The starting design is an antibody Fv modelled against a cytochrome C biogenesis protein from Bacillota. All structures and effects on binding described here are computed, not measured.

Target sequence: MTIQYLKLEIFIPTTHFRILQKALQSVDAGHIGNYDSCLSYSPVKGTWRPLEGTTPYIGKKNEISEEEEYKVEVTIKKENLEKTMAAVKEIHPYEEPVINIIPLYAAGI

Starting design, numbered sequentially along each chain: VH: QVQLQQWGAGLLKPSETLSLTCAVYGGSFSKASLSWIRQPPGKGLEWIGEIYAPRYTNYNPSLKSRVTMSVDTSKNQFSLKVSSVTAADTAVYFCARIRYGRDGSAVWGKGTTVTVSS VL: QSVLTQPPSASGTPGQRVSISCSGSSSNIGVSSVWWYQQLPGTAPKLLIFNNNNRPSGVPDRFSGSKSGTSASLAISGLRSEDEADYYCAAHDFSSNSQVFGTGTKVTVL

Predicted structure:
Amino acid sequence: MTIQYLKLEIFIPTTHFRILQKALQSVDAGHIGNYDSCLSYSPVKGTWRPLEGTTPYIGKKNEISEEEEYKVEVTIKKENLEKTMAAVKEIHPYEEPVINIIPLYAAGI
Amino acid sequence: QVQLQQWGAGLLKPSETLSLTCAVYGGSFSKASLSWIRQPPGKGLEWIGEIYAPRYTNYNPSLKSRVTMSVDTSKNQFSLKVSSVTAADTAVYFCARIRYGRDGSAVWGKGTTVTVSS
Amino acid sequence: QSVLTQPPSASGTPGQRVSISCSGSSSNIGVSSVWWYQQLPGTAPKLLIFNNNNRPSGVPDRFSGSKSGTSASLAISGLRSEDEADYYCAAHDFSSNSQVFGTGTKVTVL
Repeated sequence: MTIQYLKLEIFIPTTHFRILQKALQSVDAGHIGNYDSCLSYSPVKGTWRPLEGTTPYIGKKNEISEEEEYKVEVTIKKENLEKTMAAVKEIHPYEEPVINIIPLYAAGI
Repeated sequence: QVQLQQWGAGLLKPSETLSLTCAVYGGSFSKASLSWIRQPPGKGLEWIGEIYAPRYTNYNPSLKSRVTMSVDTSKNQFSLKVSSVTAADTAVYFCARIRYGRDGSAVWGKGTTVTVSS
Repeated sequence: QSVLTQPPSASGTPGQRVSISCSGSSSNIGVSSVWWYQQLPGTAPKLLIFNNNNRPSGVPDRFSGSKSGTSASLAISGLRSEDEADYYCAAHDFSSNSQVFGTGTKVTVL
């Protein structure tokens, strides 16, 4: 089986959605037929818990915190993975963002 | 500890271009919003715009045609220009470095009073 | 341009609880986290609350925030004379891709 397309799932604070959209456009992510910039997004809540060795946070250690995010989904060509990941990581507010890379059996059926 | 220092001309005539600069100490431009906000006398805060990841700009739509922001990463400075000023642009102008997301922070400059006379 | 609506003033005596509302829309508070700033007279704003209910280091726990639907609230418990200031909410507005501030609330300590 030859994988030609991937789906990225990118979790990002809502403040950064339009910046992410521009970054994805710059690498032609979401190009489908005669349309570009095709992506889907849904509101989600992200959670986390600060552990020992983190800088002081406002919340209590060992308690789970929550923030408003979008889950952004975009189809890319497999050959564009490296440049797409670089573009996304450049603008993502976190040093270790949640980005899922999912091989697709087929795209555009 | 992040600190901001800002400067620029405080007295302008109508039609001139407002130009302000903000230097960031103790913090990088990476992953930060470099913002300008103004406050007319006796009134509230108005967001002017931001630069993010030194190449993405977003401006207040009501000001967009007159506003330009720029960055000098070698000096860790960012700047605001507002063209064709009128008396309505008289305000205190603040720069700010803001990090959105789970590790949120905001540090503001002390403000620059700009007066546009006739 | 969208703006978040706050009451122009609020007051209380020392030790009382004061709440400040912030009303927005589905394009801002409805999808984005709310931030609160305190502005003491003659000074620049200072971050008081971020991400709806998180306090930066150095902000007393008598300040708290909440969000429900398209509205948010800042509460000051145990009101003190040093809390006399202007308070602004802020949120990202998705429709204009801008940050928007509330109209501001002057808190007076009686």

Heavy-chain Tyr52 and Tyr56 lie against the target's helical residues Ile19 and Ile91, while CDR-H3 places Tyr100 on target Thr15 and His16, and Arg102 on target Trp48 and Tyr94. Light-chain Ser32 hydrogen-bonds to target Thr14, and light-chain Phe94 rests among target Phe17, Arg18, Tyr41 and Tyr70. Each step mutates the best design so far, the incumbent, and is compared with it.

Light-chain S32K is predicted to destabilize the complex severely. The CDR-L1 serine bonds to target Thr14, whereas the lysine variant cannot be placed reliably. A long, charged side chain may not fit where a small hydroxyl does.

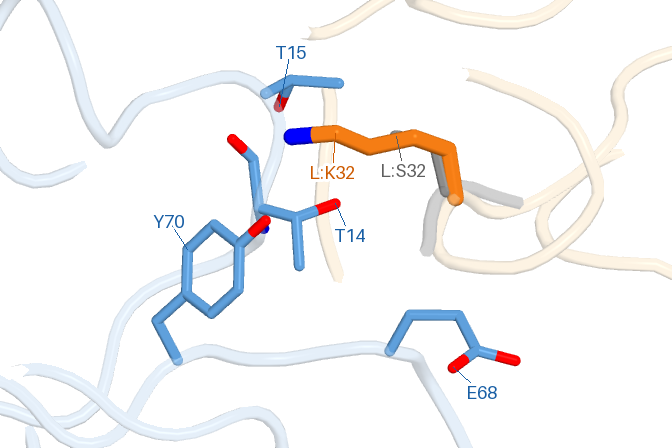
Light-chain S32K is shown with the old side chain gray, the new one orange, and target Thr14, Thr15, Glu68 and Tyr70 blue. In every panel, a dashed line is a polar contact in that particular model; some don't hold up in repeat predictions, and the text doesn't count them.

Heavy-chain Y56I + light-chain R55W leaves predicted affinity about the same. In CDR-H2, isoleucine keeps the tyrosine's contact with target Ile19 but loses Lys22 and Ile91. In CDR-L2, tryptophan trades a glancing contact with target Ile58 for packing on Lys61. Light-chain Val31 also loses its backbone hydrogen bond to target Thr14.

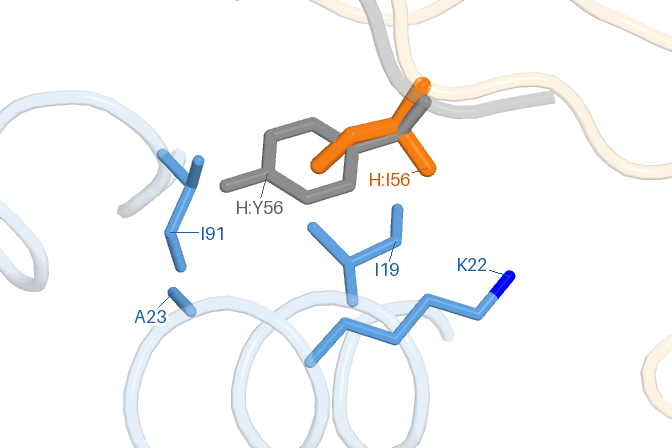
Heavy-chain Y56I appears beside target Ile19, Lys22 and Ile91.

With light-chain S33E + F50D, the modelled interface deteriorates. Glu33 in CDR-L1 meets target Thr15, but framework Asp50 gives up the phenylalanine's packing on target Ile58. Heavy-chain Arg102 picks up Ile58 while losing its backbone bond to target Tyr94, and light-chain Ser32 releases target Thr14. Added negative charge near target Glu68 or the missing ring could be responsible; the pair does not separate them.

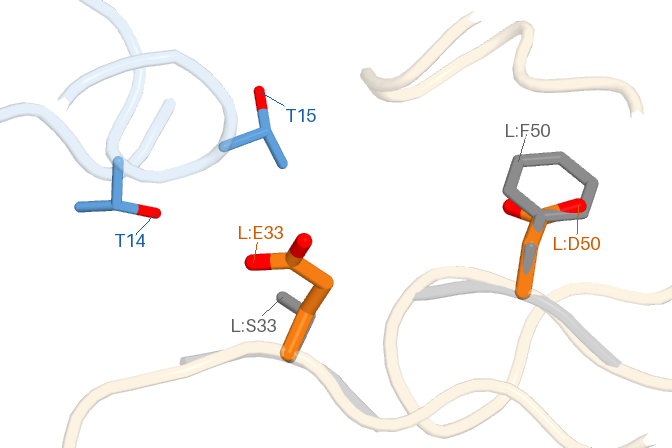
Light-chain S33E + F50D is drawn with target Thr14 and Thr15, the old binder overlaid on the new pose.

Heavy-chain Y56V is expected to have little effect on affinity. Of the tyrosine's target partners, valine retains only Ile19. Heavy-chain Tyr52 loses its hydrogen bond to target His16, while heavy-chain Arg99 gains one to the backbone of target Pro93, perhaps in compensation.

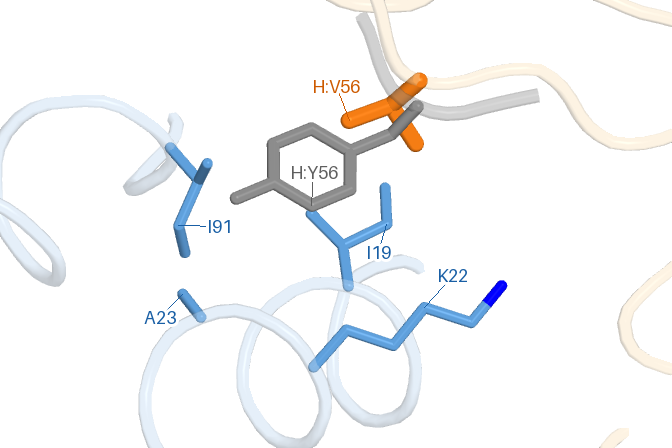
Heavy-chain Y56V is shown with target Ile19, Lys22 and Ile91.

Heavy-chain Y56L is also predicted to be neutral. Leucine only grazes target Ile19 and Ile91, and heavy-chain Tyr52 loses its hold on Ile91 and its bond to target His16. Heavy-chain Arg99 again reaches target Pro93. Taken together, the aliphatic replacements suggest that the ring at position 56 is dispensable.

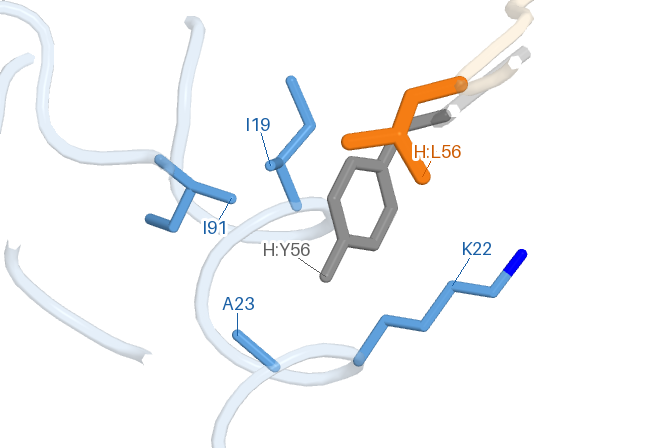
Heavy-chain Y56L is seen against target Ile19, Lys22 and Ile91.

Light-chain R55G makes no appreciable difference to the modelled interface. The arginine only brushes target Ile58 and glycine has no lasting contact, so there is probably little to lose.

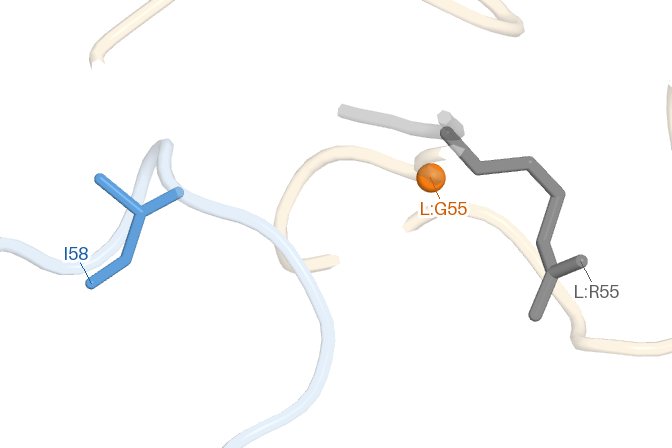
Light-chain R55G appears with target Ile58.

Heavy-chain D103N + light-chain F94Y is predicted to bind about as tightly as the incumbent. In CDR-H3, asparagine drops the aspartate's faint contact with target Tyr57. In CDR-L3, tyrosine preserves the phenylalanine's packing and adds a hydrogen bond to target Tyr41. Such a bond may merely repay the cost of taking a hydroxyl out of water.

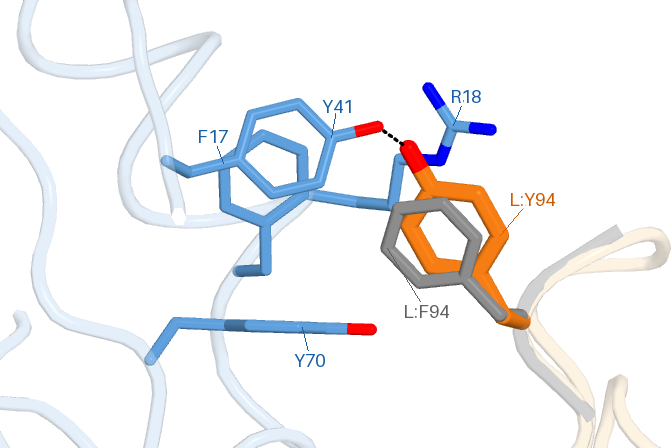
Light-chain F94Y is drawn among target Phe17, Arg18, Tyr41 and Tyr70.

Light-chain N97D leaves the predicted stability of the complex unchanged. This CDR-L3 position lies against target Arg18 before and after. No salt bridge forms, a reminder that opposite charges need suitable geometry as well as proximity.

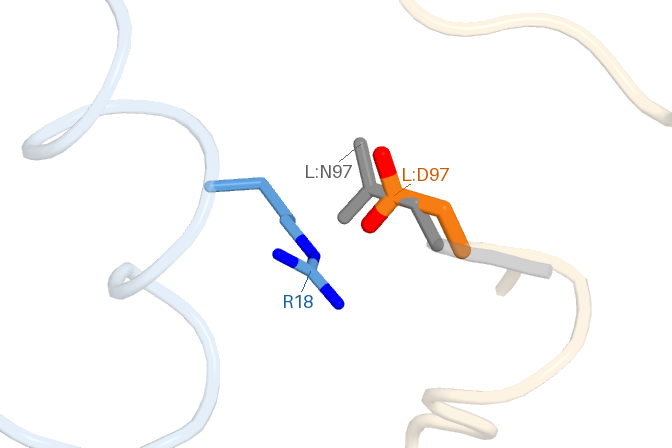
Light-chain N97D is shown beside target Arg18.

Light-chain F94Y alone is expected neither to enhance nor to reduce affinity. This time the tyrosine only skims target Arg18 and Tyr70, with no bond to Tyr41. The contacts do not explain why the looser packing goes unpenalized.

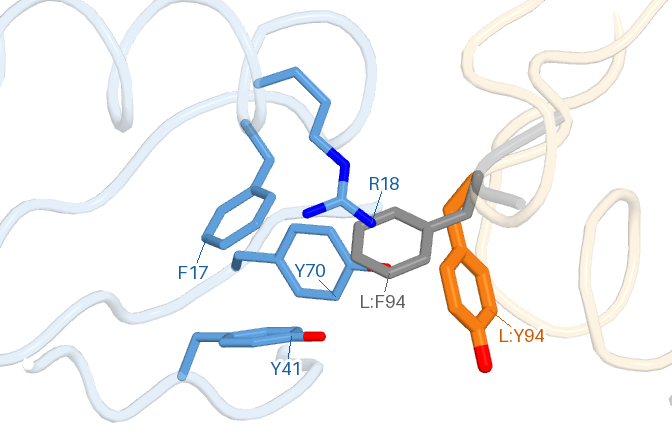
The single mutation light-chain F94Y appears with target Phe17, Arg18, Tyr41 and Tyr70.

With heavy-chain G101A, the modelled interface holds level. The CDR-H3 glycine lightly touches target Pro13, Glu67 and Tyr94, and alanine is similarly peripheral at Pro93 and Tyr94. Heavy-chain Arg99 gains a salt bridge to target Glu95, possibly offsetting contacts that heavy-chain Lys31, Tyr100 and Arg102 lose with target His92, Thr15 and Tyr94, respectively.

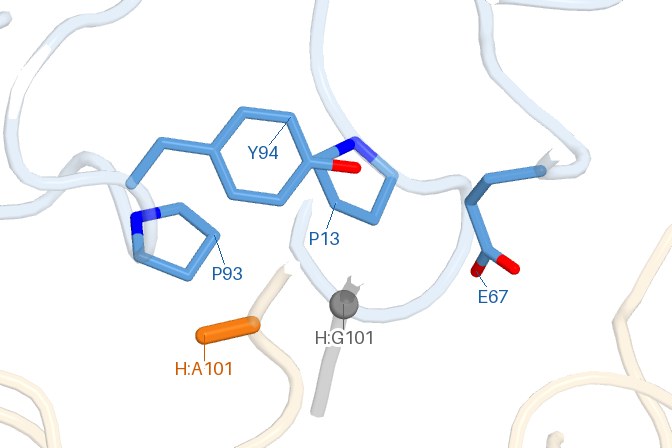
Heavy-chain G101A is drawn with target Pro13, Glu67, Pro93 and Tyr94.

Heavy-chain S30R is predicted to stabilize the complex. The CDR-H1 serine has no persistent partner, but arginine forms a salt bridge with target Glu95. Its length and charge apparently add an interaction without sacrificing another. This variant becomes the incumbent.

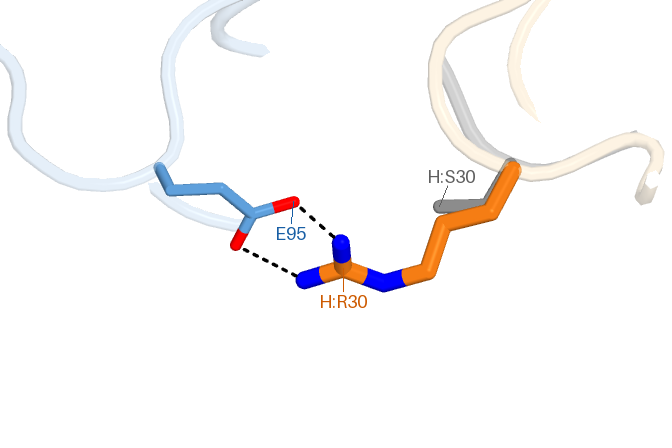
Heavy-chain S30R is shown with target Glu95.

Heavy-chain S33N is expected to enhance affinity. Where this CDR-H1 serine makes no regular contact, asparagine hydrogen-bonds to target His16, taking over from heavy-chain Tyr52. Light-chain Ser57 also settles against target Ile58. The amide may be a better-placed partner for the histidine, and the mutation is carried forward with S30R.

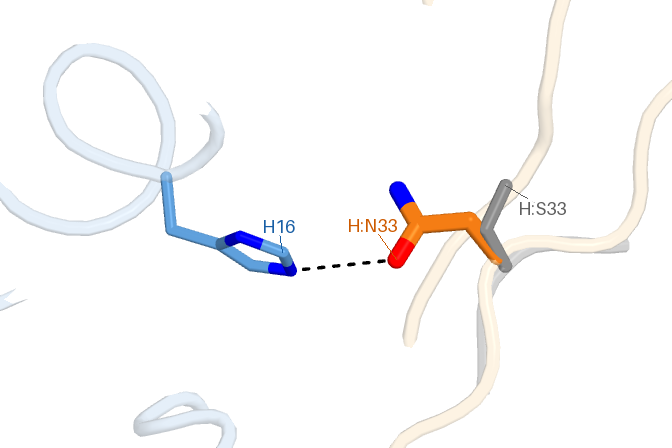
Heavy-chain S33N appears beside target His16.

Light-chain F94D + N97E brings no clear change in predicted binding. Asp94 exchanges aromatic packing for a salt bridge to target Arg18, while Glu97 stays against Arg18 and pairs with target Lys22. Light-chain Val31 gains a backbone bond to target Thr14, and light-chain Phe50 leaves target Tyr57. Charge pairing seems roughly to replace the lost packing.

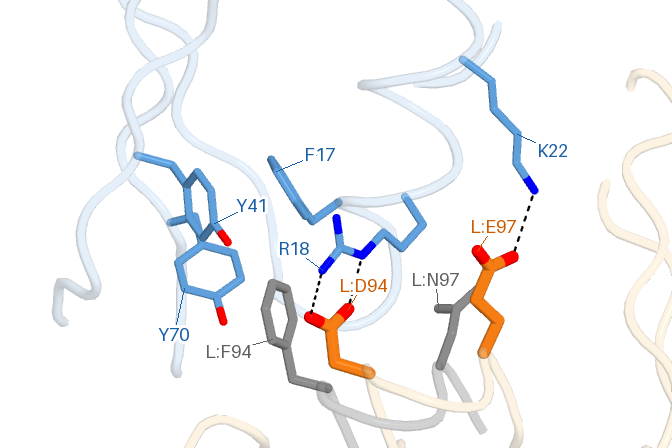
Light-chain F94D + N97E is drawn with target Phe17, Arg18, Lys22, Tyr41 and Tyr70.

Heavy-chain D103E is predicted to match the incumbent in affinity. Unlike aspartate, the longer glutamate reaches target Thr55, packing and hydrogen-bonding there. Light-chain Ser57 slips off target Ile58, however, which may cancel any benefit.

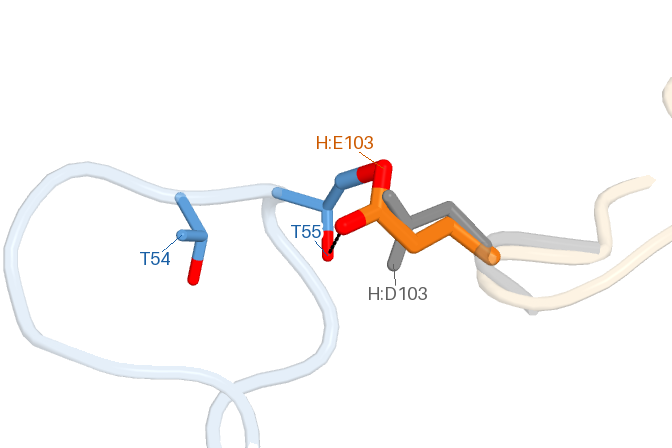
Heavy-chain D103E is shown near target Thr54 and Thr55.

Heavy-chain D103T + light-chain S33R is predicted to bind more tightly. Threonine rests on target Pro56, where aspartate has no stable contact. Arginine keeps the bond that the incumbent's serine makes to the backbone of target Glu68, and also lies along Glu67, forms a salt bridge with Glu69 and hydrogen-bonds to Tyr94. Elsewhere, heavy-chain Arg99 pairs with target Glu95, light-chain Asn52 bonds to target Glu67, and heavy-chain Arg102 trades its bond with target Tyr94 for one to the backbone of Glu96. Removing an acid and adding a base plausibly suits this acidic surface, though neither mutation is tested alone. Both join the incumbent.

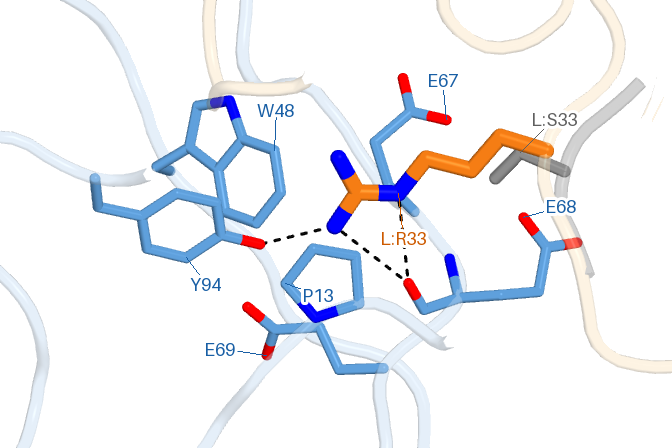
Light-chain S33R appears among target Glu67, Glu68, Glu69 and Tyr94.

Light-chain R55K leaves the modelled interface essentially as it is. Arginine skirts target Ile58, Gly59 and Lys60, and lysine only Ile58. Like the tryptophan and glycine variants, this points to a tolerant position at the rim.

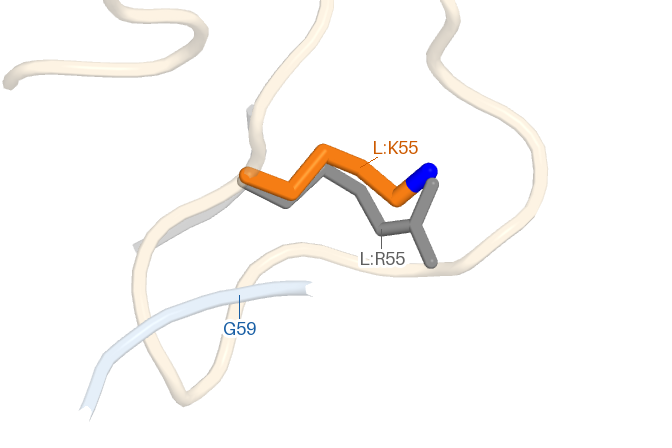
Light-chain R55K is drawn with target Gly59.

Heavy-chain Y100K is expected to reduce affinity sharply. The CDR-H3 tyrosine covers target Thr15 and His16, and the lysine variant yields no trustworthy pose. A flexible, charged chain probably cannot replace the ring's broad surface, and the incumbent stands.

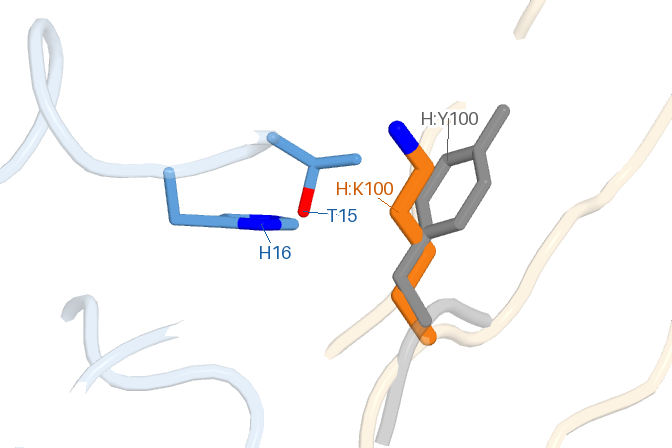
Heavy-chain Y100K is overlaid on the earlier design's pose, with target Thr15 and His16.

The best design overall carries heavy-chain S30R + S33N + D103T and light-chain S33R. It is predicted to bind far more tightly than the starting design, with a confidently modelled interface.

Final design: VH: QVQLQQWGAGLLKPSETLSLTCAVYGGSFRKANLSWIRQPPGKGLEWIGEIYAPRYTNYNPSLKSRVTMSVDTSKNQFSLKVSSVTAADTAVYFCARIRYGRTGSAVWGKGTTVTVSS VL: QSVLTQPPSASGTPGQRVSISCSGSSSNIGVSRVWWYQQLPGTAPKLLIFNNNNRPSGVPDRFSGSKSGTSASLAISGLRSEDEADYYCAAHDFSSNSQVFGTGTKVTVL

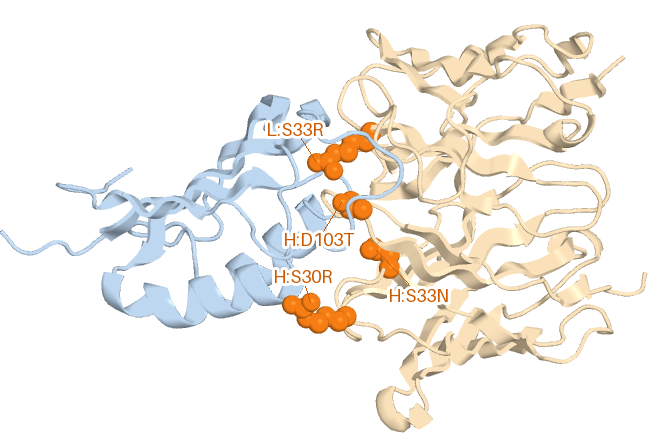
The final complex is shown with the target pale blue, the binder pale orange and the mutated side chains as orange spheres.

For this target, the predictions favor preserving the contacts around its Thr14 to His16 loop: a small hydroxyl at light-chain 32 and an aromatic ring at heavy-chain 100, supplemented by an amide at heavy-chain 33. They also favor long, positive side chains facing the target's glutamates, with arginine at heavy-chain 30 for Glu95 and at light-chain 33 for Glu67 to Glu69, the latter alongside a neutral threonine at heavy-chain 103. Heavy-chain 56 and light-chain 55, 94 and 97 accept varied side chains without predicted gain. Positive charge appears useful only where it fits and finds a partner: the predictions argue strongly against lysine at light-chain 32 or heavy-chain 100. They also disfavor placing acids at light-chain 33 and 50 together.